Interviewer: What surface does the binder cover on this serine/threonine protein kinase from Mycolicibacterium insubricum?

Designer: A helix near the end of the target chain, a short strand and the loops around it. The structures and outcomes we discuss are all computed, with none measured experimentally.

Interviewer: The target sequence is: MLPPGIDGNGCAPDTAGSTQPSIVCKGSGTAGDPSRLTLTGAGDKAGLDAAFNQVVNRTKVVLCPGNIQSPGPWRRSAAPQVSAGTLMCGWQDKTPVVAWTDESRLLVVVAEGAPGVDALTALYRWWTTHS

The 92-residue minibinder starts as: GESEAERKYRAFLKALEEAARLVERGESDEAVLRVIKRRSSPEMFRLFREMFRKYRRQGWSPREIIEMAYQLVANSGNYELAKERIRRSLRQ

In silico complex, binder last:
């Protein structure tokens, strides 16, 4: 299951040595969109949390735009009663990263953007419509 | 009973949910601000309007701003903390 608004064309199984099933999708080339999107499936909540923590551990975590807690819970305005998962904003070296979990699908999604001064903000804005 | 503070918090969250639906239908910024005003204390509306206009000037769409505000408010758990989080977003 892909997040909303994400086209499955250009996605392939991840051949890196991950212990969990992953796919990697190339970015659209549109400014502000991620250059790379990695989706990892987990078998249960504990596996989901472990996979997400691996991403967090390799990321220089910062507050999300608007001073939003990171990592922290996130919810859709269309589904207000239930936290949908955990969201994190940060940097892996010069690469901006927005990563989140979707607990209902047991997915970890990692979006990487192109480097740049406002790049994390652009990636977060993209996230608001693709989560 | 629900306290007055809890009622204010729930009303503001519902206003953001309604605003998101207006944005999905392509309604104007003024329609969005009107819905928020109707369900907000004067101080909360002033803070929200200031934040909304700031991010619009920075090129954010109304949809992006509403979802960001929703994250700030829904994760706060109460009206006074929600106001403070919006206030902090203005200082950035």
């Amino acid at each position: 299951m892909l997040p909303p608004g994400i086209d499955g064309n250009g996605c392939a199984p991840d051949t890196a040595g991950s212990t969990q099933p992953s796919i990697v999708c190339k970015g659209s080339g549109t400014a502000g969109d991620p250059s790379r999107l990695t989706l990892t499936g987990a078998g249960d909540k504990a596996g989901l949390d472990a996979a997400f923590n691996q991403v967090v551990n390799r990321t220089k975590v910062v507050l999300c735009p608007g001073n939003i807690q990171s990592p922290g819970p996130w919810r859709r305005s269309a589904a207000p009663q239930v936290s949908a998962g955990t969201l994190m904003c940060g940097w892996q070296d010069k690469t901006p990263v927005v990563a989140w979990t979707d607990e209902s699908r047991l997915l970890v999604v990692v979006a990487e953007g192109a480097p740049g001064v406002d790049a994390l903000t652009a990636l977060y804005r993209w996230w608001t419509t693709h989560s | 009973g629900e306290s007055e503070a809890e009622r204010k918090y729930r009303a503001f969250l519902k206003a953001l949910e309604e605003a998101a639906r207006l944005v999905e239908r392509g309604e104007s910024d003024e329609a969005v601000l009107r819905v928020i005003k109707r369900r907000s204390s004067p101080e909360m509306f002033r803070l929200f309007r200031e934040m909304f206009r700031k991010y619009r000037r920075q090129g954010w769409s109304p949809r992006e701003i509403i979802e960001m505000a929703y994250q700030l408010v829904a994760n706060s758990g109460n009206y006074e903390l929600a106001k403070e989080r919006i206030r902090r977003s203005l200082r950035q």

Each trial alters the parent sequence, the best so far. Would substituting the binder's Trp60 to Tyr hurt its grip?

Designer: Yes, it is predicted to weaken binding. From a loop, Trp60 lies against the target's Pro65, Thr121, Tyr124 and Arg125. Tyrosine keeps only Arg125, so despite small gains elsewhere, its single ring seems too small for this patch.

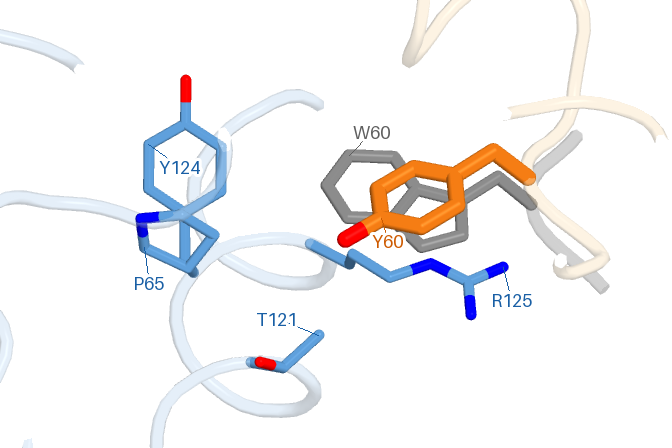
Trp60 to Tyr beside target Pro65, Thr121, Tyr124 and Arg125, with the old side chain gray, the new orange and target residues blue. Here and below, any dashes link polar atoms that lie close in one sampled model; the description keeps to bonds found in a majority of the models.

Interviewer: Does the Glu64 to Ile variant retain less affinity than the parent?

Designer: Yes, far less, by prediction. Glu64, in the binder's fourth helix, forms a salt bridge with target Arg125. Isoleucine cannot pair with that charge, which may be why the variant finds no reliable binding position.

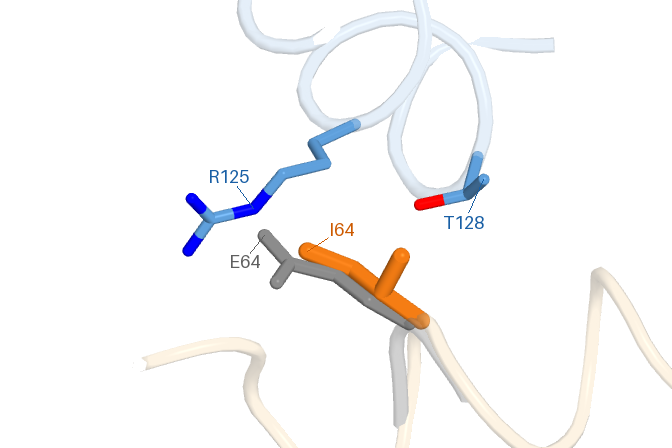
Glu64 to Ile, overlaid on the earlier pose, near target Arg125 and Thr128.

Interviewer: In which direction do Glu17 to Arg and Asn75 to Ile push binding?

Designer: Sharply downward, in the model. Glu17, in the first helix, rests on target Pro80, whereas arginine only grazes it and Ser77. In the fourth helix, isoleucine still meets target Pro73 but cannot make Asn75's hydrogen bond to its backbone. Either substitution could be responsible.

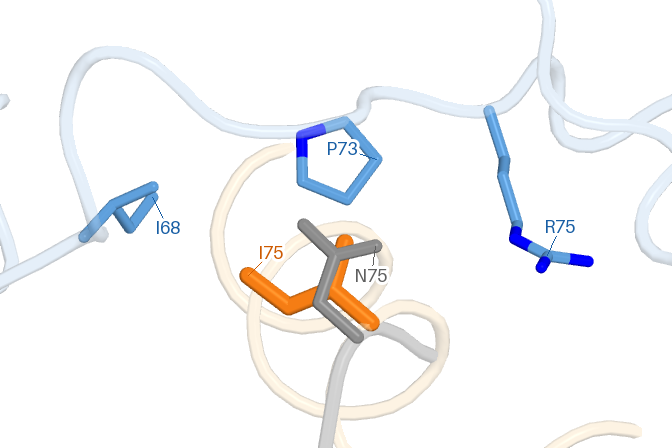
Asn75 to Ile with target Ile68, Pro73 and Arg75.

Interviewer: Would Met68 to Ile with Tyr70 to Trp hurt the grip?

Designer: Yes, predicted binding weakens greatly, and the placement becomes uncertain. In the fourth helix, Met68 contacts target Tyr124, while Tyr70 covers target Arg75, Arg76, Ser77 and Pro80. Branching at one position or added bulk at the other may spoil the fit.

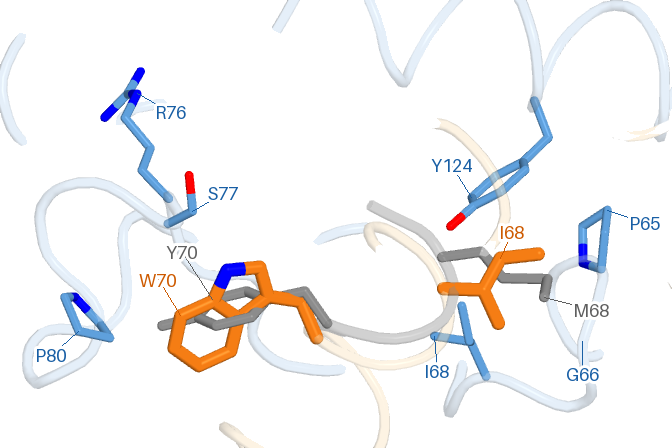
Met68 to Ile and Tyr70 to Trp among target residues including Arg76, Ser77, Pro80 and Tyr124.

Interviewer: Does the variant with Glu17 to Gln and Gly59 to Trp retain less affinity?

Designer: No, it is predicted to hold more, and it becomes the parent. Gln17 trades contact with target Pro80 for a hydrogen bond to the Ser77 backbone. Loop residue 59 keeps its backbone bond to target Arg125. Elsewhere, binder Arg91 gains a bond to target Asn67, and binder Tyr70 leaves Pro80. Neither substitution can take sole credit.

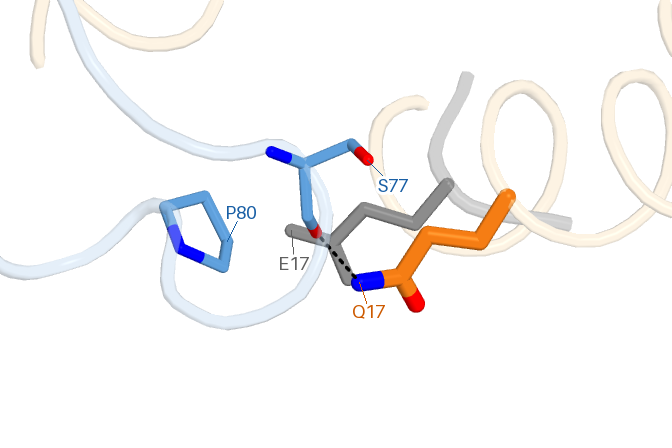
Glu17 to Gln beside target Ser77 and Pro80.

Interviewer: Which way do Glu64 to Ile and Arg91 to Thr push binding?

Designer: Steeply downward, by prediction, with no dependable placement. Arg91, in the binder's tail, bonded to target Asn67 through its backbone. But Ile64 removes the Arg125 salt bridge and was very damaging alone, so we learn little about threonine.

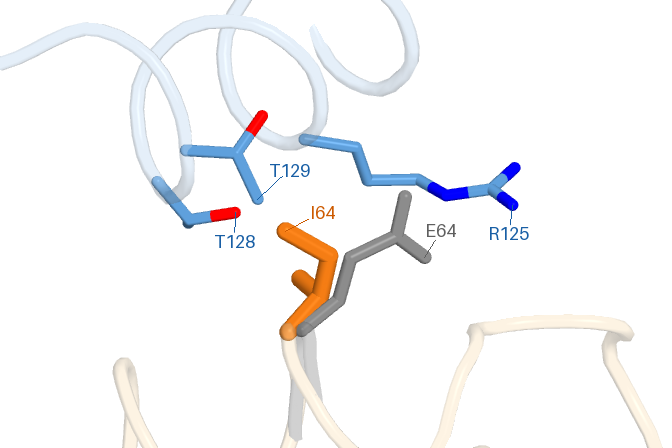
Glu64 to Ile, overlaid on the earlier pose, near target Arg125, Thr128 and Thr129.

Interviewer: Would Tyr55 to Leu with Asn75 to Gln loosen the hold?

Designer: Yes, binding is expected to weaken. Tyr55, in the third helix, hydrogen-bonds to the target's Gly66 backbone, while leucine makes no lasting contact. The longer Gln75 keeps the bond to target Pro73 but exchanges Arg75 for Gln69. The binder also loses contacts with target Pro65 and Asn67, so the cause may be shared.

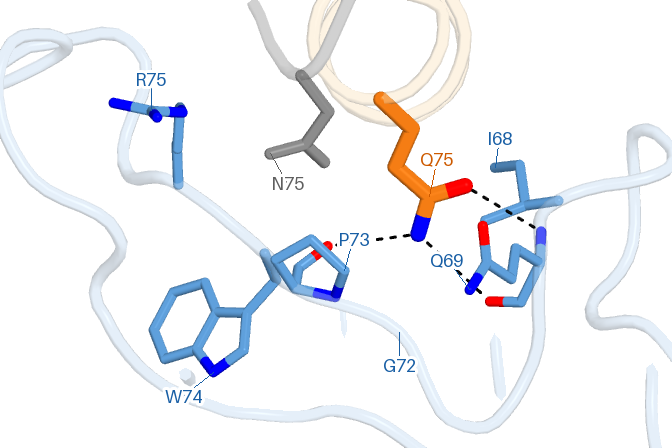
Asn75 to Gln among target residues including Gln69, Pro73 and Arg75.

Interviewer: Does the variant with Tyr70 to Leu and Gln71 to Lys retain less affinity?

Designer: Yes, much less in the model, which cannot place it with certainty. Tyr70 touched target Ser77, while Gln71 bonded to the target's Arg75 backbone and leaned on Trp127. Losing the ring, or swapping a neutral amide for a positive charge near arginines, could explain it.

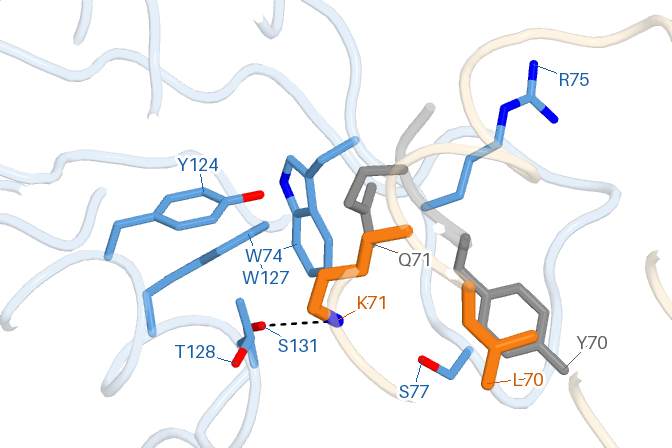
Tyr70 to Leu and Gln71 to Lys among target residues including Trp74, Arg75, Ser77 and Trp127.

Interviewer: Where do Arg10 to Leu and Ser89 to Pro send binding?

Designer: Far downward, by prediction. Arg10, in the first helix, only brushed target Gln81, and leucine has no consistent partner. Pro89 still touches target Gly66, but binder Arg91 loses its bond to Asn67. Proline may distort the fifth helix, though it isn't tried alone.

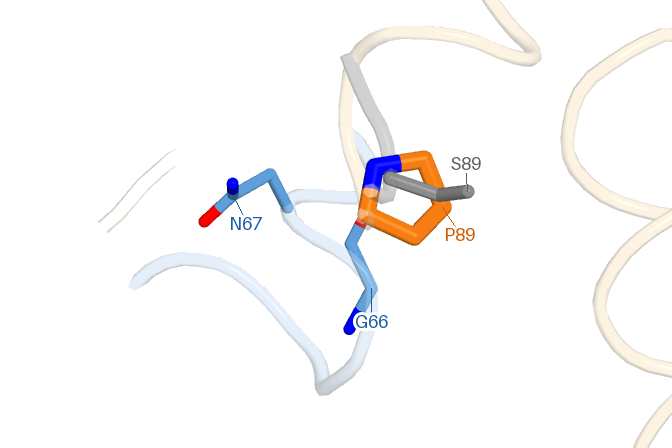
Ser89 to Pro beside target Gly66 and Asn67.

Interviewer: Would Gln71 to Met with Leu72 to Asp hurt the grip?

Designer: Yes, the predicted loss is large, with no convincing bound arrangement. Methionine cannot replace Gln71's hydrogen bond to the target's Arg75 backbone, and aspartate brings charge where Leu72 met the hydrophobic target Ile68. Both are plausible causes.

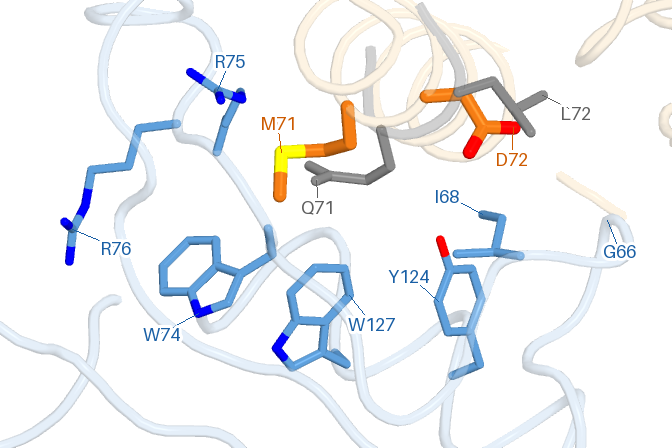
Gln71 to Met and Leu72 to Asp, overlaid on the earlier pose, near target residues including Ile68, Arg75 and Trp127.

Interviewer: Does the Ser89 to Ala variant retain less affinity?

Designer: No, computed affinity is about the same, so the parent stays. Alanine still sits against target Gly66, suggesting the hydroxyl is dispensable. Binder Arg91 loses its bond to Asn67, while binder Gln92 gains bonds to the target's Gly66 and Asn67 backbones.

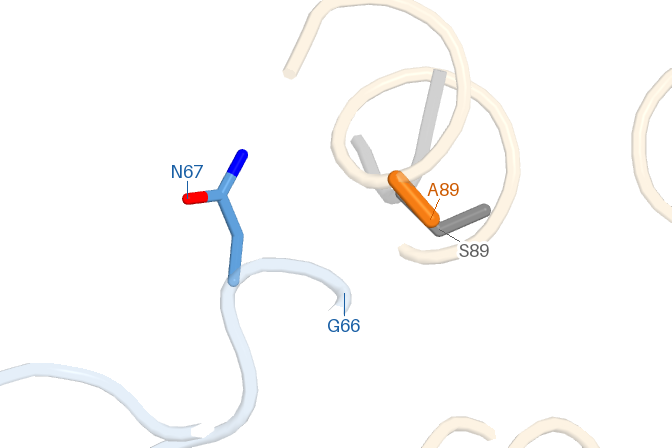
Ser89 to Ala beside target Gly66 and Asn67.

Interviewer: In which direction do Lys8 to Leu and Ala20 to Glu push binding?

Designer: Upward, in the prediction, and both are carried forward. They sit in the first helix, where position 8 has no stable target contact before or after. Glu20 reaches further than alanine and hydrogen-bonds to target Ser77, while binder Gln71 gains contact with Trp74. The new bond may help, but the pair isn't separated.

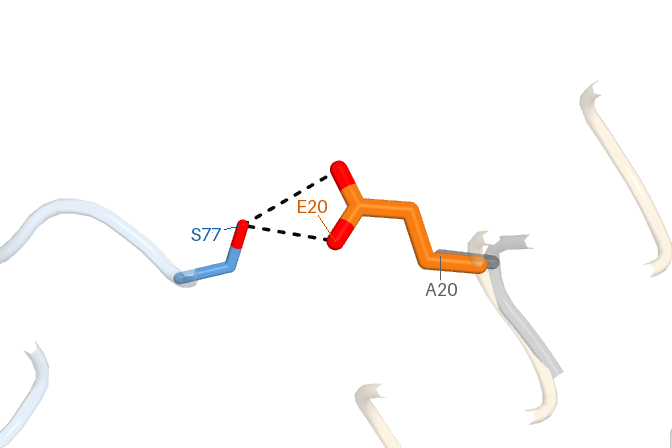
Ala20 to Glu beside target Ser77.

Interviewer: Would Ser61 to Leu weaken the grip?

Designer: No, predicted binding holds roughly steady, and the parent is kept. Either side chain at this loop position only skims target Arg125, so extra hydrophobic surface apparently has little to meet.

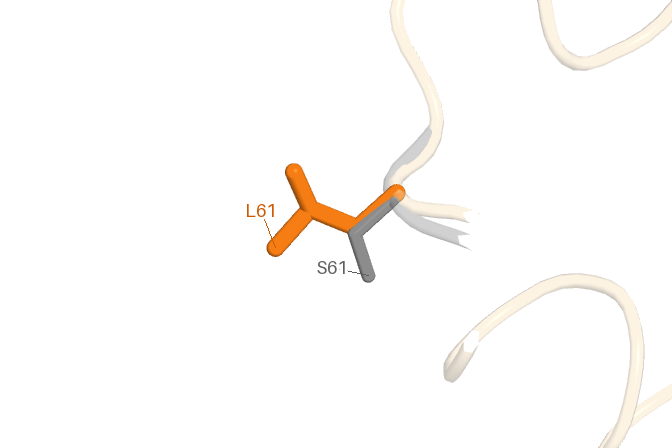
Ser61 to Leu, with no target residue close enough to draw.

Interviewer: Does the Arg63 to Glu variant retain less affinity?

Designer: Yes, it is predicted to retain less. Both residues, in the fourth helix, touch target Thr129, so the contacts don't explain it. The charge reversal might be unfavorable beside the binder's own Glu64 and Glu67.

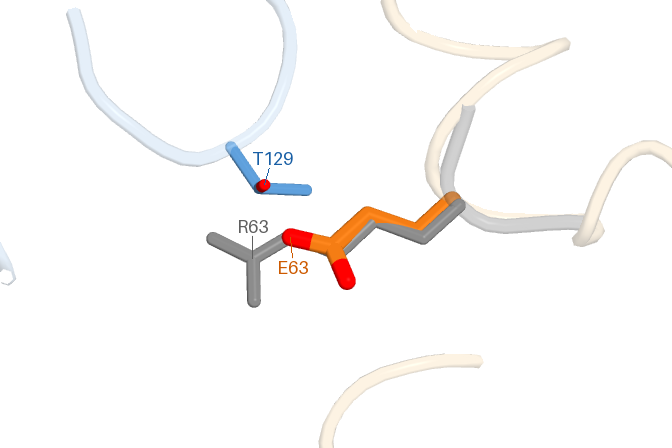
Arg63 to Glu beside target Thr129.

Interviewer: Which way does Tyr70 to Phe move binding?

Designer: Upward, as modelled, making this the parent. Tyrosine touched only target Ser77, whereas phenylalanine spreads over Arg75, Arg76, Ser77 and Pro80. The ring may settle more easily without its hydroxyl, although tyrosine reached those same residues in the starting design.

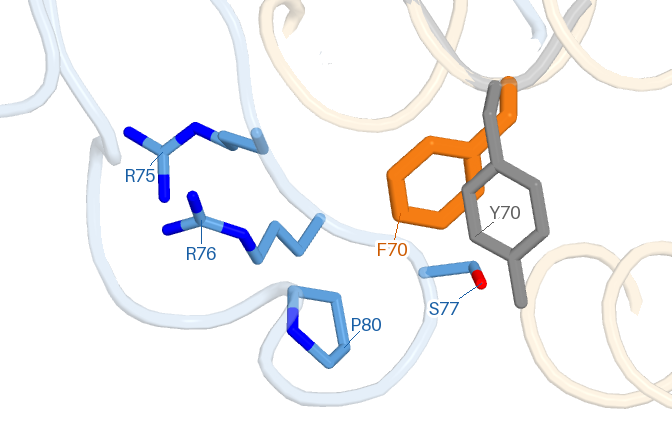
Tyr70 to Phe with target Arg75, Arg76, Ser77 and Pro80.

Interviewer: Would Ser61 to Thr hurt the grip?

Designer: No, binding is expected to stay about level, and serine remains. Like serine and leucine, threonine hardly reaches target Arg125, which suggests a tolerant edge position.

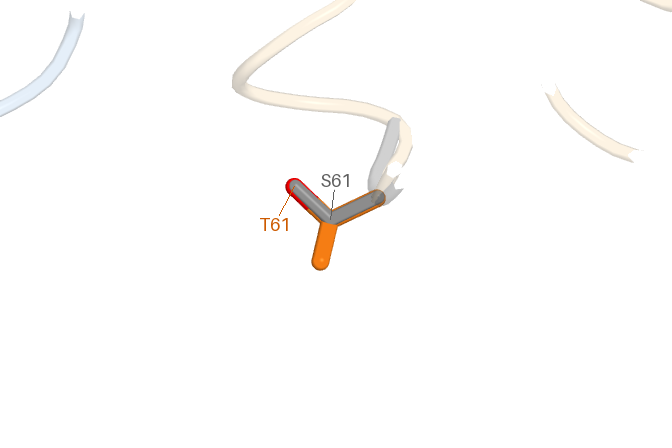
Ser61 to Thr, with no target residue close enough to draw.

Interviewer: Which design is best overall?

Designer: The one carrying Lys8 to Leu, Glu17 to Gln, Ala20 to Glu, Gly59 to Trp and Tyr70 to Phe. It is predicted to bind far better than the start, with a confidently modelled interface.

Its sequence is: GESEAERLYRAFLKALQEAERLVERGESDEAVLRVIKRRSSPEMFRLFREMFRKYRRQWWSPREIIEMAFQLVANSGNYELAKERIRRSLRQ

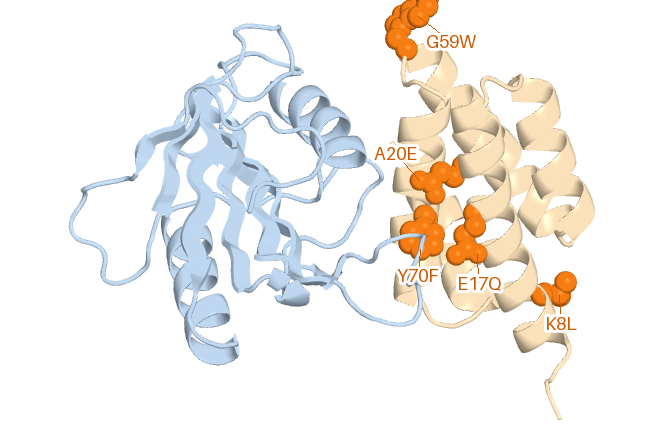
The final complex, with the target pale blue, the binder pale orange and side chains that differ from the start as orange spheres.

Interviewer: What does this target want from a binder?

Designer: Against the target's helix, the predictions favor a large aromatic at binder position 60, an acid at 64 for Arg125, and arginine over glutamate at 63. Against the target's Arg75 to Pro80 loop, they favor phenylalanine at 70.

Evidence from paired substitutions is less certain. It supports hydrogen-bonding side chains at binder positions 17 and 20 for target Ser77, and amides at 71 and 75 for the target's Arg75 and Pro73 backbones. It also supports keeping the binder's hydrophobic Met68 and Leu72 against target Tyr124 and Ile68.

Binder position 61 looks tolerant, and 89 accepts serine or alanine. The predictions argue against shrinking Trp60 or losing the Glu64 salt bridge and, more tentatively, against charges at 71 or 72 and proline at 89.